Designing a minibinder against ribosome maturation factor RimP

An exposed strand edge beside a helix poses a double chemical problem. The edge offers backbone groups for hydrogen bonding, but a partner lying along it must also fit its side chains among hydrophobic, polar and charged neighbours. Our target, ribosome maturation factor RimP from an Ignavibacteria bacterium, presents such a site.

Target sequence: MGCETHFFFAEMENQLNKLIFGFLGEKGYGIIDMIERGERGTKVVEIFVDNEEGLMLDELAKLNRDLNRMIDDNFPVNDISKLVISSPGAERPFKYIWQLKKHLGRILEIEFENGEKTEGKLLEADEESNGILMIEVVNKNSPKISTGEIRAVNFGDIKEVKVKISFSK

Starting minibinder, 77 residues: MTSEVRLNSLADGKLLEARYDVDSDTLTVYRNPGTDDEEEVARVNLDDADVIEVKVDGVTFELQDDGTFLRVEDDDE

Folding the sequences together gives this model.
Amino acid sequence: MGCETHFFFAEMENQLNKLIFGFLGEKGYGIIDMIERGERGTKVVEIFVDNEEGLMLDELAKLNRDLNRMIDDNFPVNDISKLVISSPGAERPFKYIWQLKKHLGRILEIEFENGEKTEGKLLEADEESNGILMIEVVNKNSPKISTGEIRAVNFGDIKEVKVKISFSK
Amino acid sequence: MTSEVRLNSLADGKLLEARYDVDSDTLTVYRNPGTDDEEEVARVNLDDADVIEVKVDGVTFELQDDGTFLRVEDDDE
């Protein structure tokens, strides 16, 4: 009975989430987001994942297959009709510094907690220091060219960071 | 319960998403995923294909093992 009696349905969902997080973490994947849509009997669970090495289709397919089996084995009366494992959206801000490691050399758009906005070419991302190094470039509203000034930024000072989406004209 | 993998990337300024149905081994490619302009641009059964190419707006892309799309030269076989 314990402290979880009044949250019985929330406890079952918590145990499912623990299984999902544990399995994915054990396989080297971080969960960026998890969403549900649809009704009971048609419920779709979509798990957005990322890793440090790069996502591989065959590996994600195996991951999905194994996770599907584990969910069915451990929660045989679950109401999930479809399990989707997805890469993060290309336009989605990065949530964790380790996601940046595979984007060395890319132009990032950064908004700081203090409201400053900048763009920079990613040179290094270091989990131990929680820091990144970048070469600042001009922002789109005031095209002044930065001549390669290197800037160190603490990831904790960032409100939002994502890869700059550019379109050829 | 059915299983799907989705991989998206930006290639030549285009947002492309591969959706792989694990059960049927079918891969479908969409442009502009999640918008009103979402359009299926390719459909392939992976058992039948060695290389997956998609042509979008006259540009040919090759799907990589990591789910990204690389532009290849037009009219290459």
């Amino acid at each position: 009975m314990g402290c979880e009696t009044h949250f019985f349905f929330a406890e079952m969902e918590n145990q499912l989430n623990k299984l999902i997080f544990g399995f994915l973490g054990e396989k080297g994947y971080g969960i960026i987001d998890m969403i549900e849509r649809g009704e009971r009997g048609t419920k779709v669970v979509e798990i957005f994942v990322d890793n440090e090495e790069g996502l591989m289709l065959d590996e994600l397919a195996k991951l999905n297959r194994d996770l599907n089996r584990m969910i069915d084995d451990n929660f045989p009366v679950n109401d999930i009709s479809k399990l989707v494992i997805s890469s993060p959206g290309a336009e989605r801000p990065f949530k964790y510094i380790w996601q940046l490691k595979k984007h060395l050399g890319r132009i990032l758009e950064i908004e700081f907690e203090n409201g400053e906005k900048t763009e920079g070419k990613l040179l290094e991302a270091d989990e131990e220091s929680n820091g990144i190094l970048m070469i600042e470039v001009v922002n789109k509203n005031s095209p002044k060219i930065s001549t390669g000034e290197i800037r160190a930024v603490n990831f904790g000072d960032i409100k939002e960071v994502k890869v700059k989406i550019s379109f050829s004209k | 319960m059915t299983s799907e993998v989705r991989l998206n990337s930006l290639a030549d300024g285009k947002l492309l998403e591969a959706r792989y149905d694990v059960d049927s081994d079918t891969l479908t490619v969409y442009r502009n995923p999640g918008t009103d302009d979402e359009e299926e641009v390719a459909r392939v059964n992976l058992d039948d294909a060695d290389v997956i190419e998609v042509k979008v707006d006259g540009v040919t892309f090759e799907l990589q093992d990591d789910g990204t799309f690389l532009r290849v030269e037009d009219d290459d076989e």

The binder's first strand pairs with the target backbone from S81 to S87. On one face, binder V5 and L7 meet the target helix around L57 and L60; on the other, binder E4 and R6 lie over target K82, V84 and S86. All structures and binding effects here are computed, and confirming them would take experiments.

Each trial mutates the best design so far, called the parent sequence. Mutations arrive together, so their separate effects can only be inferred. Below, residues belong to the binder unless marked as the target's.

1. R6L+L7A+L27F makes the modelled interaction much weaker. In the parent sequence, R6 rests on target V84 and S86, L7 rests on target L57 and L60, and L27, in the third strand, only grazes target L57. The variant cannot be placed reliably. Shortening L7 plausibly removes hydrophobic support for the paired strand.

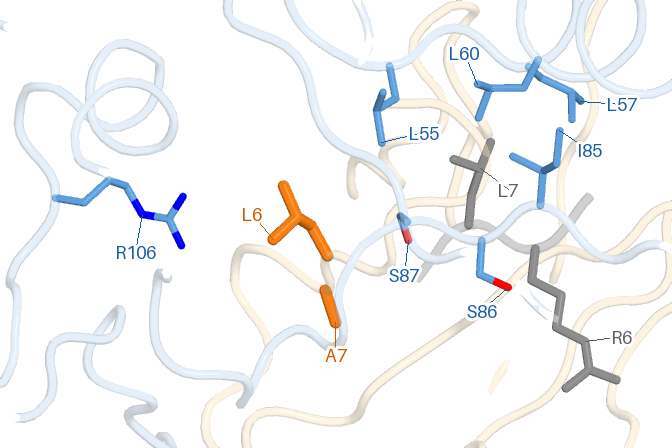
R6L and L7A laid onto the parent's pose, with old side chains gray, new ones orange, and target residues including L57, L60 and S86 blue. In every panel, a dashed line is a polar contact in that particular model; the text follows the consensus of the predictions, so the two can differ.

2. With G13S+L15M+L46V, predicted binding is reduced. M15, in the second strand, makes fuller contact with target A90 and E91, while loop residue 13 still just brushes target F167. V46 loses the leucine's marginal contact with target L57. These small changes do not clearly explain the decline.

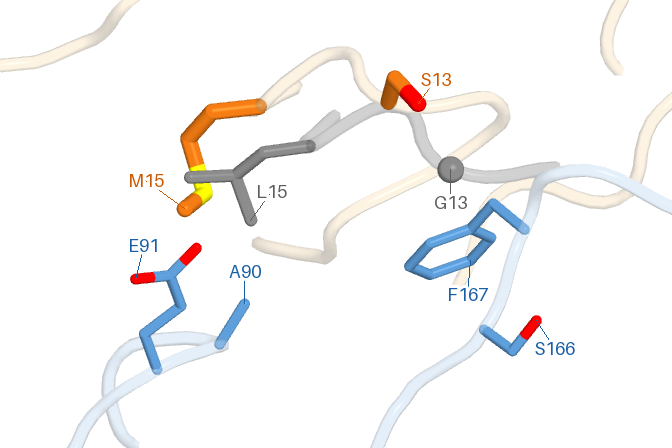
L15M and G13S beside target A90, E91 and F167.

3. T2L+L46K+E77Q improves predicted binding and becomes the parent sequence. L2 keeps the backbone pairing, exchanging threonine's side-chain hydrogen bond to target S81 for packing against target K82, which M1 stops touching. K46, in a loop, lies against target L57 and forms a salt bridge with target D58. Lysine seems suited to this spot because it offers both a hydrocarbon stem and a positive tip. Residue 77 makes no lasting contact in either form.

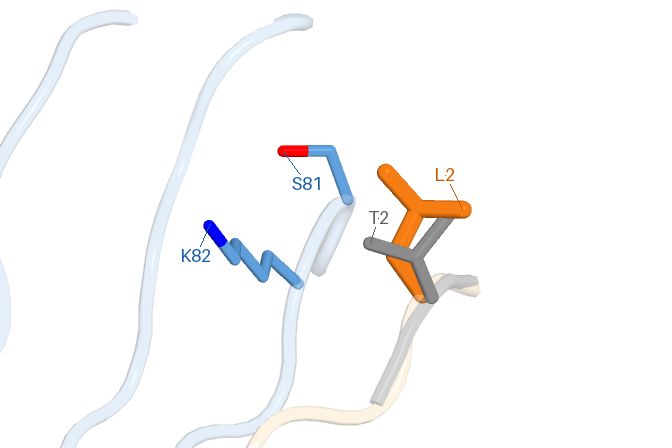
T2L beside target S81 and K82.

4. R6I+L10K+D66T is inferior by the score. I6 preserves pairing and packing while removing a positive charge near target R37 and K82. K10 turns packing against target E91 into a salt bridge and still touches target I165; residue 66 stays peripheral. The contacts look favorable and leave the loss unexplained, although a partly buried charge may not repay the cost of shedding water.

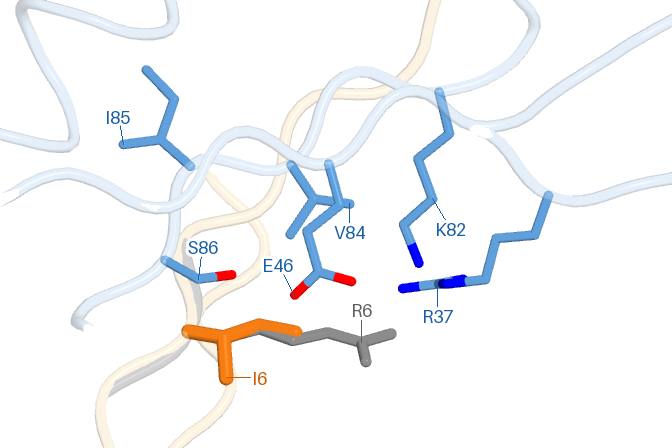
R6I among target R37, E46, K82, V84 and S86.

5. The modelled interaction gets weaker with L2I+V5A+Y20F. I2 and F20 keep their predecessors' contacts, but A5 no longer reaches target L57, retaining only target L60 and A61. Elsewhere, R6 gains a salt bridge to target E46, and L7 reaches target L55 and M56. An underfilled space at position 5 may outweigh those gains.

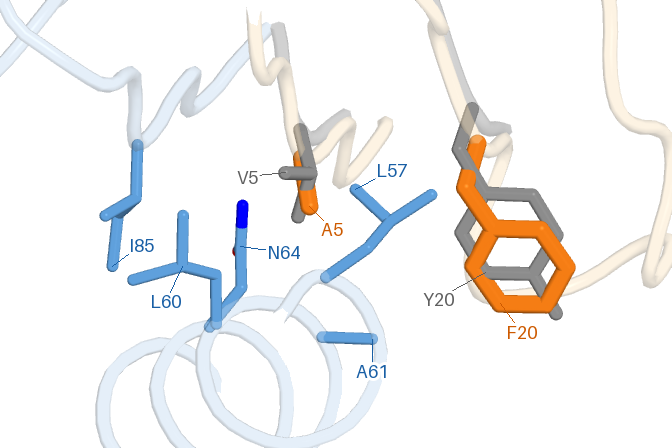
V5A and Y20F near target L57, L60 and A61.

6. L2T+V22I+V41I leaves predicted binding essentially unchanged, and the parent sequence stays. T2 recovers its hydrogen bond to the backbone of target S81, and M1 takes over packing against target K82. I22 adds contact with target N64, while residue 41 remains off the interface. This reversal suggests that L46K mattered more than T2L in trial 3.

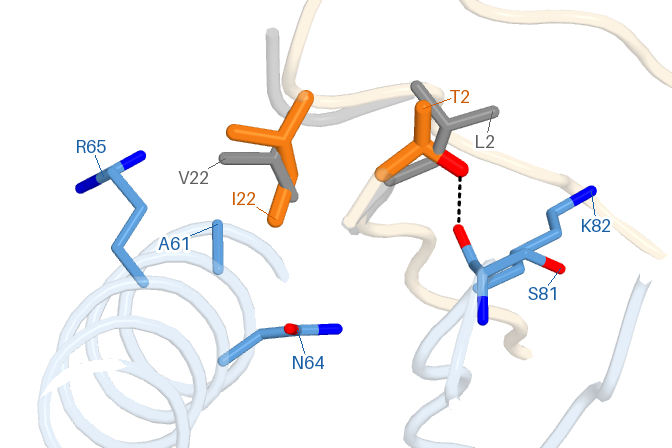
L2T and V22I with target A61, N64, R65, S81 and K82.

7. After S3N+V5W+G13I, predicted binding is sharply reduced, and no dependable complex emerges. The parent's S3 hydrogen-bonds to target N64 and N68, and V5 fits against target L57, L60 and A61. Both face the helix, where larger side chains, particularly tryptophan, probably cannot fit while the strands stay paired.

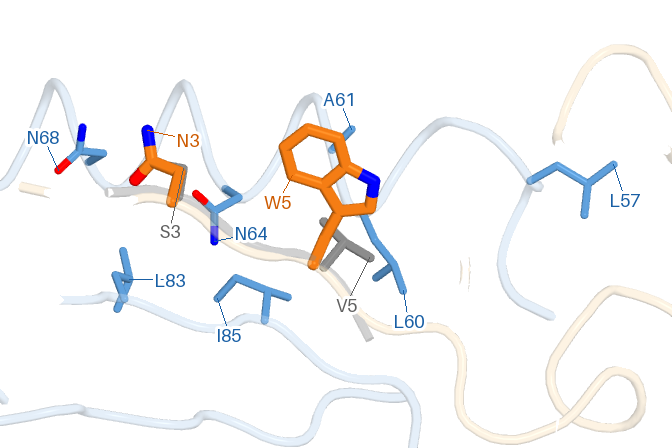
V5W and S3N near target L57, L60, A61, N64 and N68.

8. L10R+G13L+D65N is far inferior by the score. R10 forms a salt bridge with target E91, L13 only skims target F167, and N65 keeps the backbone hydrogen bond to target L57. The contacts do not account for so large a drop. Charge at position 10 may again be costly, or the loop may need glycine's flexibility at 13.

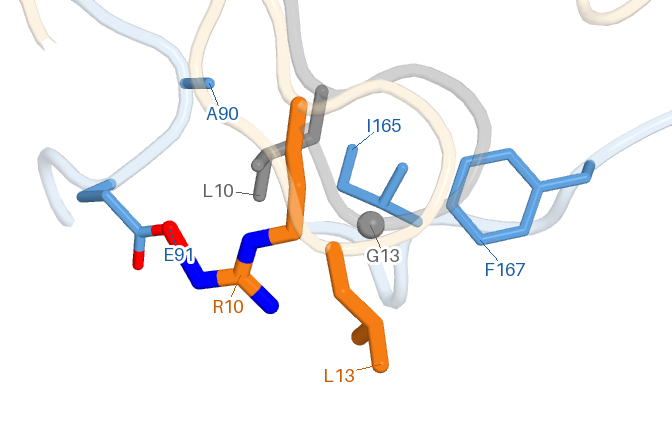
L10R and G13L near target E91, I165 and F167.

9. R6A+N8D+D12Q greatly weakens the modelled interaction. The binder shifts, and none of the mutated residues holds a stable contact. Previously, R6 paired with target I85 and S87, while N8 hydrogen-bonded to target S87 and A90. Alanine offers little packing and aspartate lacks asparagine's side-chain donor, which together may release this part of the strand.

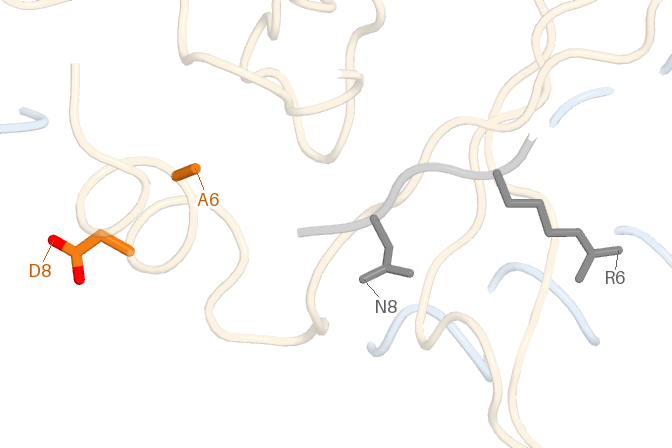
R6A and N8D, with the old binder laid onto the new pose and no target residue close enough to draw.

10. For L2R+V5F+L7K, predicted binding is greatly reduced, and the binder's placement becomes uncertain. Each change has a plausible cost. R2 brings positive charge toward target K82, F5 puts a ring where valine fitted against the helix, and K7 puts a charge where leucine met target L57 and L60.

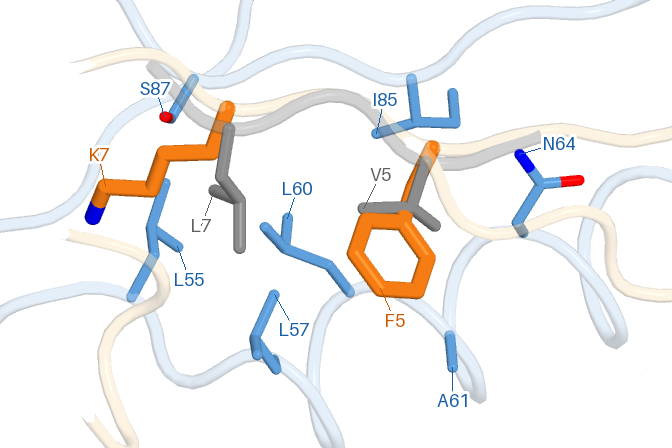
V5F and L7K near target L55, L57, L60 and A61.

11. S3K+V22W+D66W scores as far inferior, with no well-defined binding arrangement. It removes the serine that bonds to target N64 and N68, and greatly enlarges the loop valine that sits on target A61 and R65. Crowding along the helix is a reasonable explanation. D66 had little contact to lose.

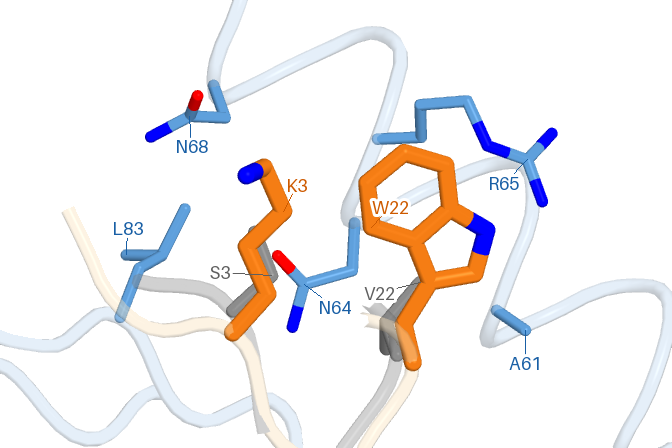
S3K and V22W beside target A61, N64, R65 and N68.

12. With M1L+D12Y+L27F, the modelled interaction gets much weaker. Y12 now packs against target F167 and F27 against target L57. However, L1 loses target I71 while gaining target K82, and K46 loses its packing on target L57. The ring at 27 may displace a useful neighbour or strain the binder's fold, so added contacts need not help.

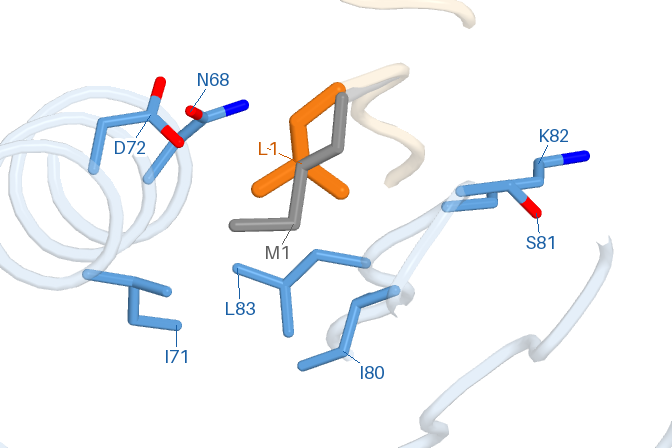
M1L among target N68, I71, I80 and K82.

13. L7D+L10Q+G13L reduces predicted binding severely, leaving no trustworthy pose. In the parent sequence, L7 touches target L57, L60 and S87, and L10 touches target E91 and I165. Making both polar probably sacrifices hydrophobic burial, and a carboxylate beside the target's leucines should be especially costly.

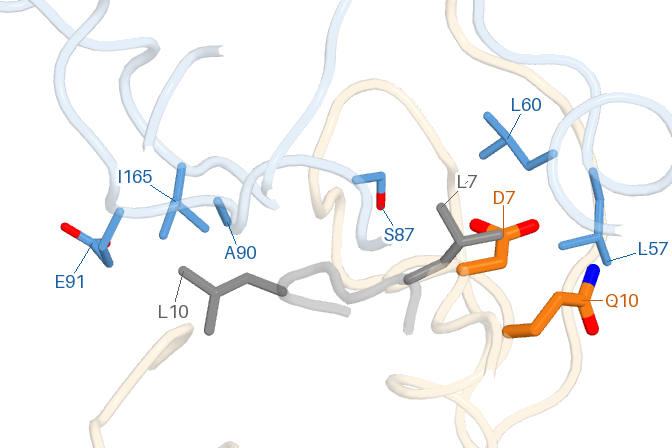
L7D and L10Q near target L57, L60, E91 and I165.

14. N8H+L15Y+T68Q is superior by the score and is carried forward as the parent sequence. H8 gives up asparagine's hydrogen bond to target A90, but adds hydrogen bonding to target S87 and packing on target P88. Y15 covers target G89 and A90, and hydrogen-bonds to the target's A90 backbone and E91. Rings bearing polar groups appear to suit this loop, since they can pack and bond at once. Q68 has no stable contact. Elsewhere, R6 gains a salt bridge to target E46, and L7 reaches target L55.

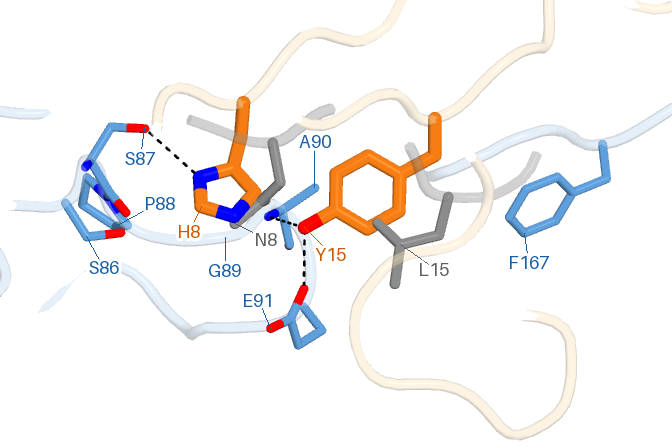
N8H and L15Y along target S87, P88, G89, A90 and E91.

15. M1F+R6I+D66W weakens the modelled interaction. F1 spreads onto target D72, K82 and L83, and W66 and G67 form backbone hydrogen bonds with target L55. Against this, I6 cannot keep the salt bridge to target E46, L7 leaves target L55, and H8 loses its bond to the backbone of target S87. Losses along the paired strand seem to outweigh gains at the margins.

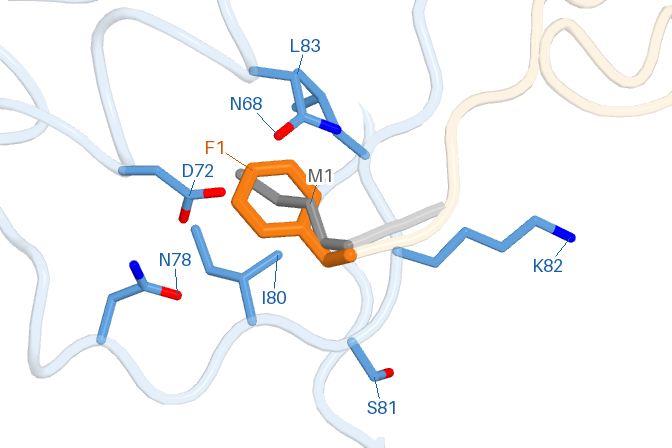
M1F among target N68, D72, I80, K82 and L83.

16. Under E4L+K46D+D66F, predicted binding is strongly reduced. L4 stays paired and adds packing on target V84, but forfeits the salt bridge to target K82. D46 loses both target L57 and D58, putting an acid where lysine had paired with one. The lost ion pairs probably cost more than F66's new backbone bonds to target L57 and D58 return.

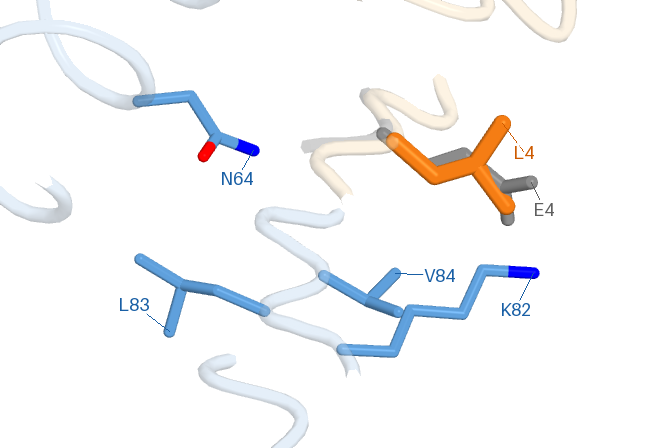
E4L beside target N64, K82, L83 and V84.

17. L2P+S3N+Y15P is far inferior by the score. Proline has no backbone NH, and P2 loses the pairing with target S81. N3 still hydrogen-bonds to target N68 but no longer to target N64. P15 loses all of tyrosine's contacts with the target loop. Both prolines fall in strands, so they may also distort the binder itself.

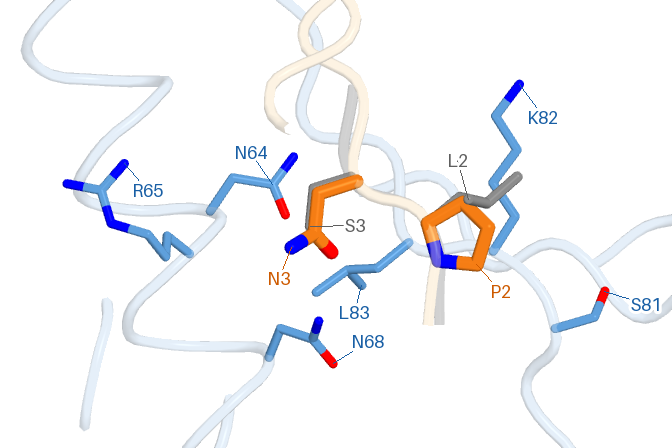
S3N and L2P near target N64, N68, S81 and L83.

18. L2N+L7G+L27F makes the modelled interaction far weaker. N2 keeps leucine's contacts, and F27 hardly reaches target L57. G7, however, loses the packing on target L55 and L57, and V5 also slips off target L57. The emptied hydrophobic site is the likeliest cause, although L27F could contribute.

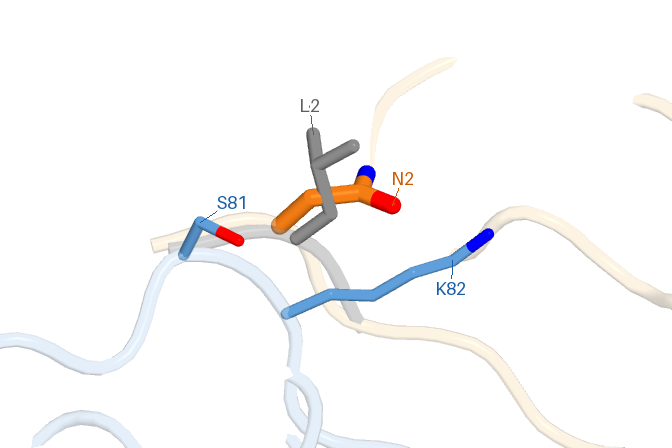
L2N beside target S81 and K82.

The best design is that of trial 14, which carries T2L+N8H+L15Y+L46K+T68Q+E77Q relative to the start. Its predicted binding is greatly improved, and its interface is modelled with confidence.

Final sequence: MLSEVRLHSLADGKYLEARYDVDSDTLTVYRNPGTDDEEEVARVNKDDADVIEVKVDGVTFELQDDGQFLRVEDDDQ

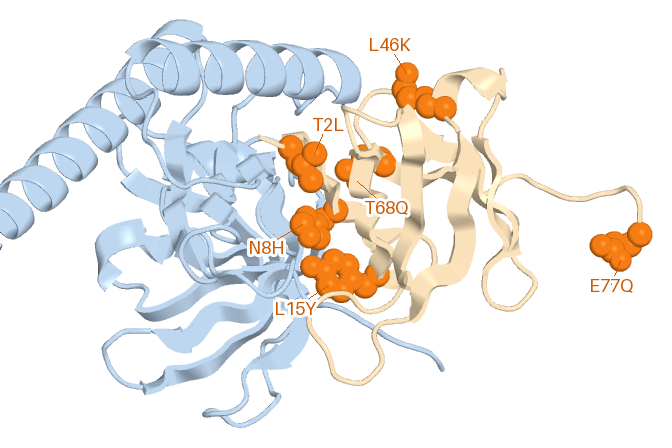
The whole final complex, with the target pale blue, the binder pale orange, and side chains that differ from the start as orange spheres.

The predictions favor a binder whose first strand pairs continuously with target S81 to S87. Toward the helix, they favor a small hydrogen-bonding serine at 3, a compact hydrophobic valine at 5 and leucine at 7. On the opposite face, they favor an acid at 4 for target K82 and arginine at 6 for target E46, despite the positive charges nearby. Methionine at 1 and leucine at 10 supply nonpolar packing at the ends, while position 2 appears to accept leucine or threonine.

Around this core, the favored additions are polar rings at 8 and 15, against the target loop from S87 to E91, and lysine at 46, beside target L57 and D58. The two rings were tested together, so neither can claim the gain alone.

The predictions argue against bulk at 3 or 5, shrinking 5 or 7, charge at 7 or 10, an acid at 46, and proline in the strands. Every variant that replaces G13 or introduces L27F also has reduced predicted binding, though always alongside other mutations. Extra contacts at the rim appear worthwhile only when the strand pairing and the packing around target L57 survive.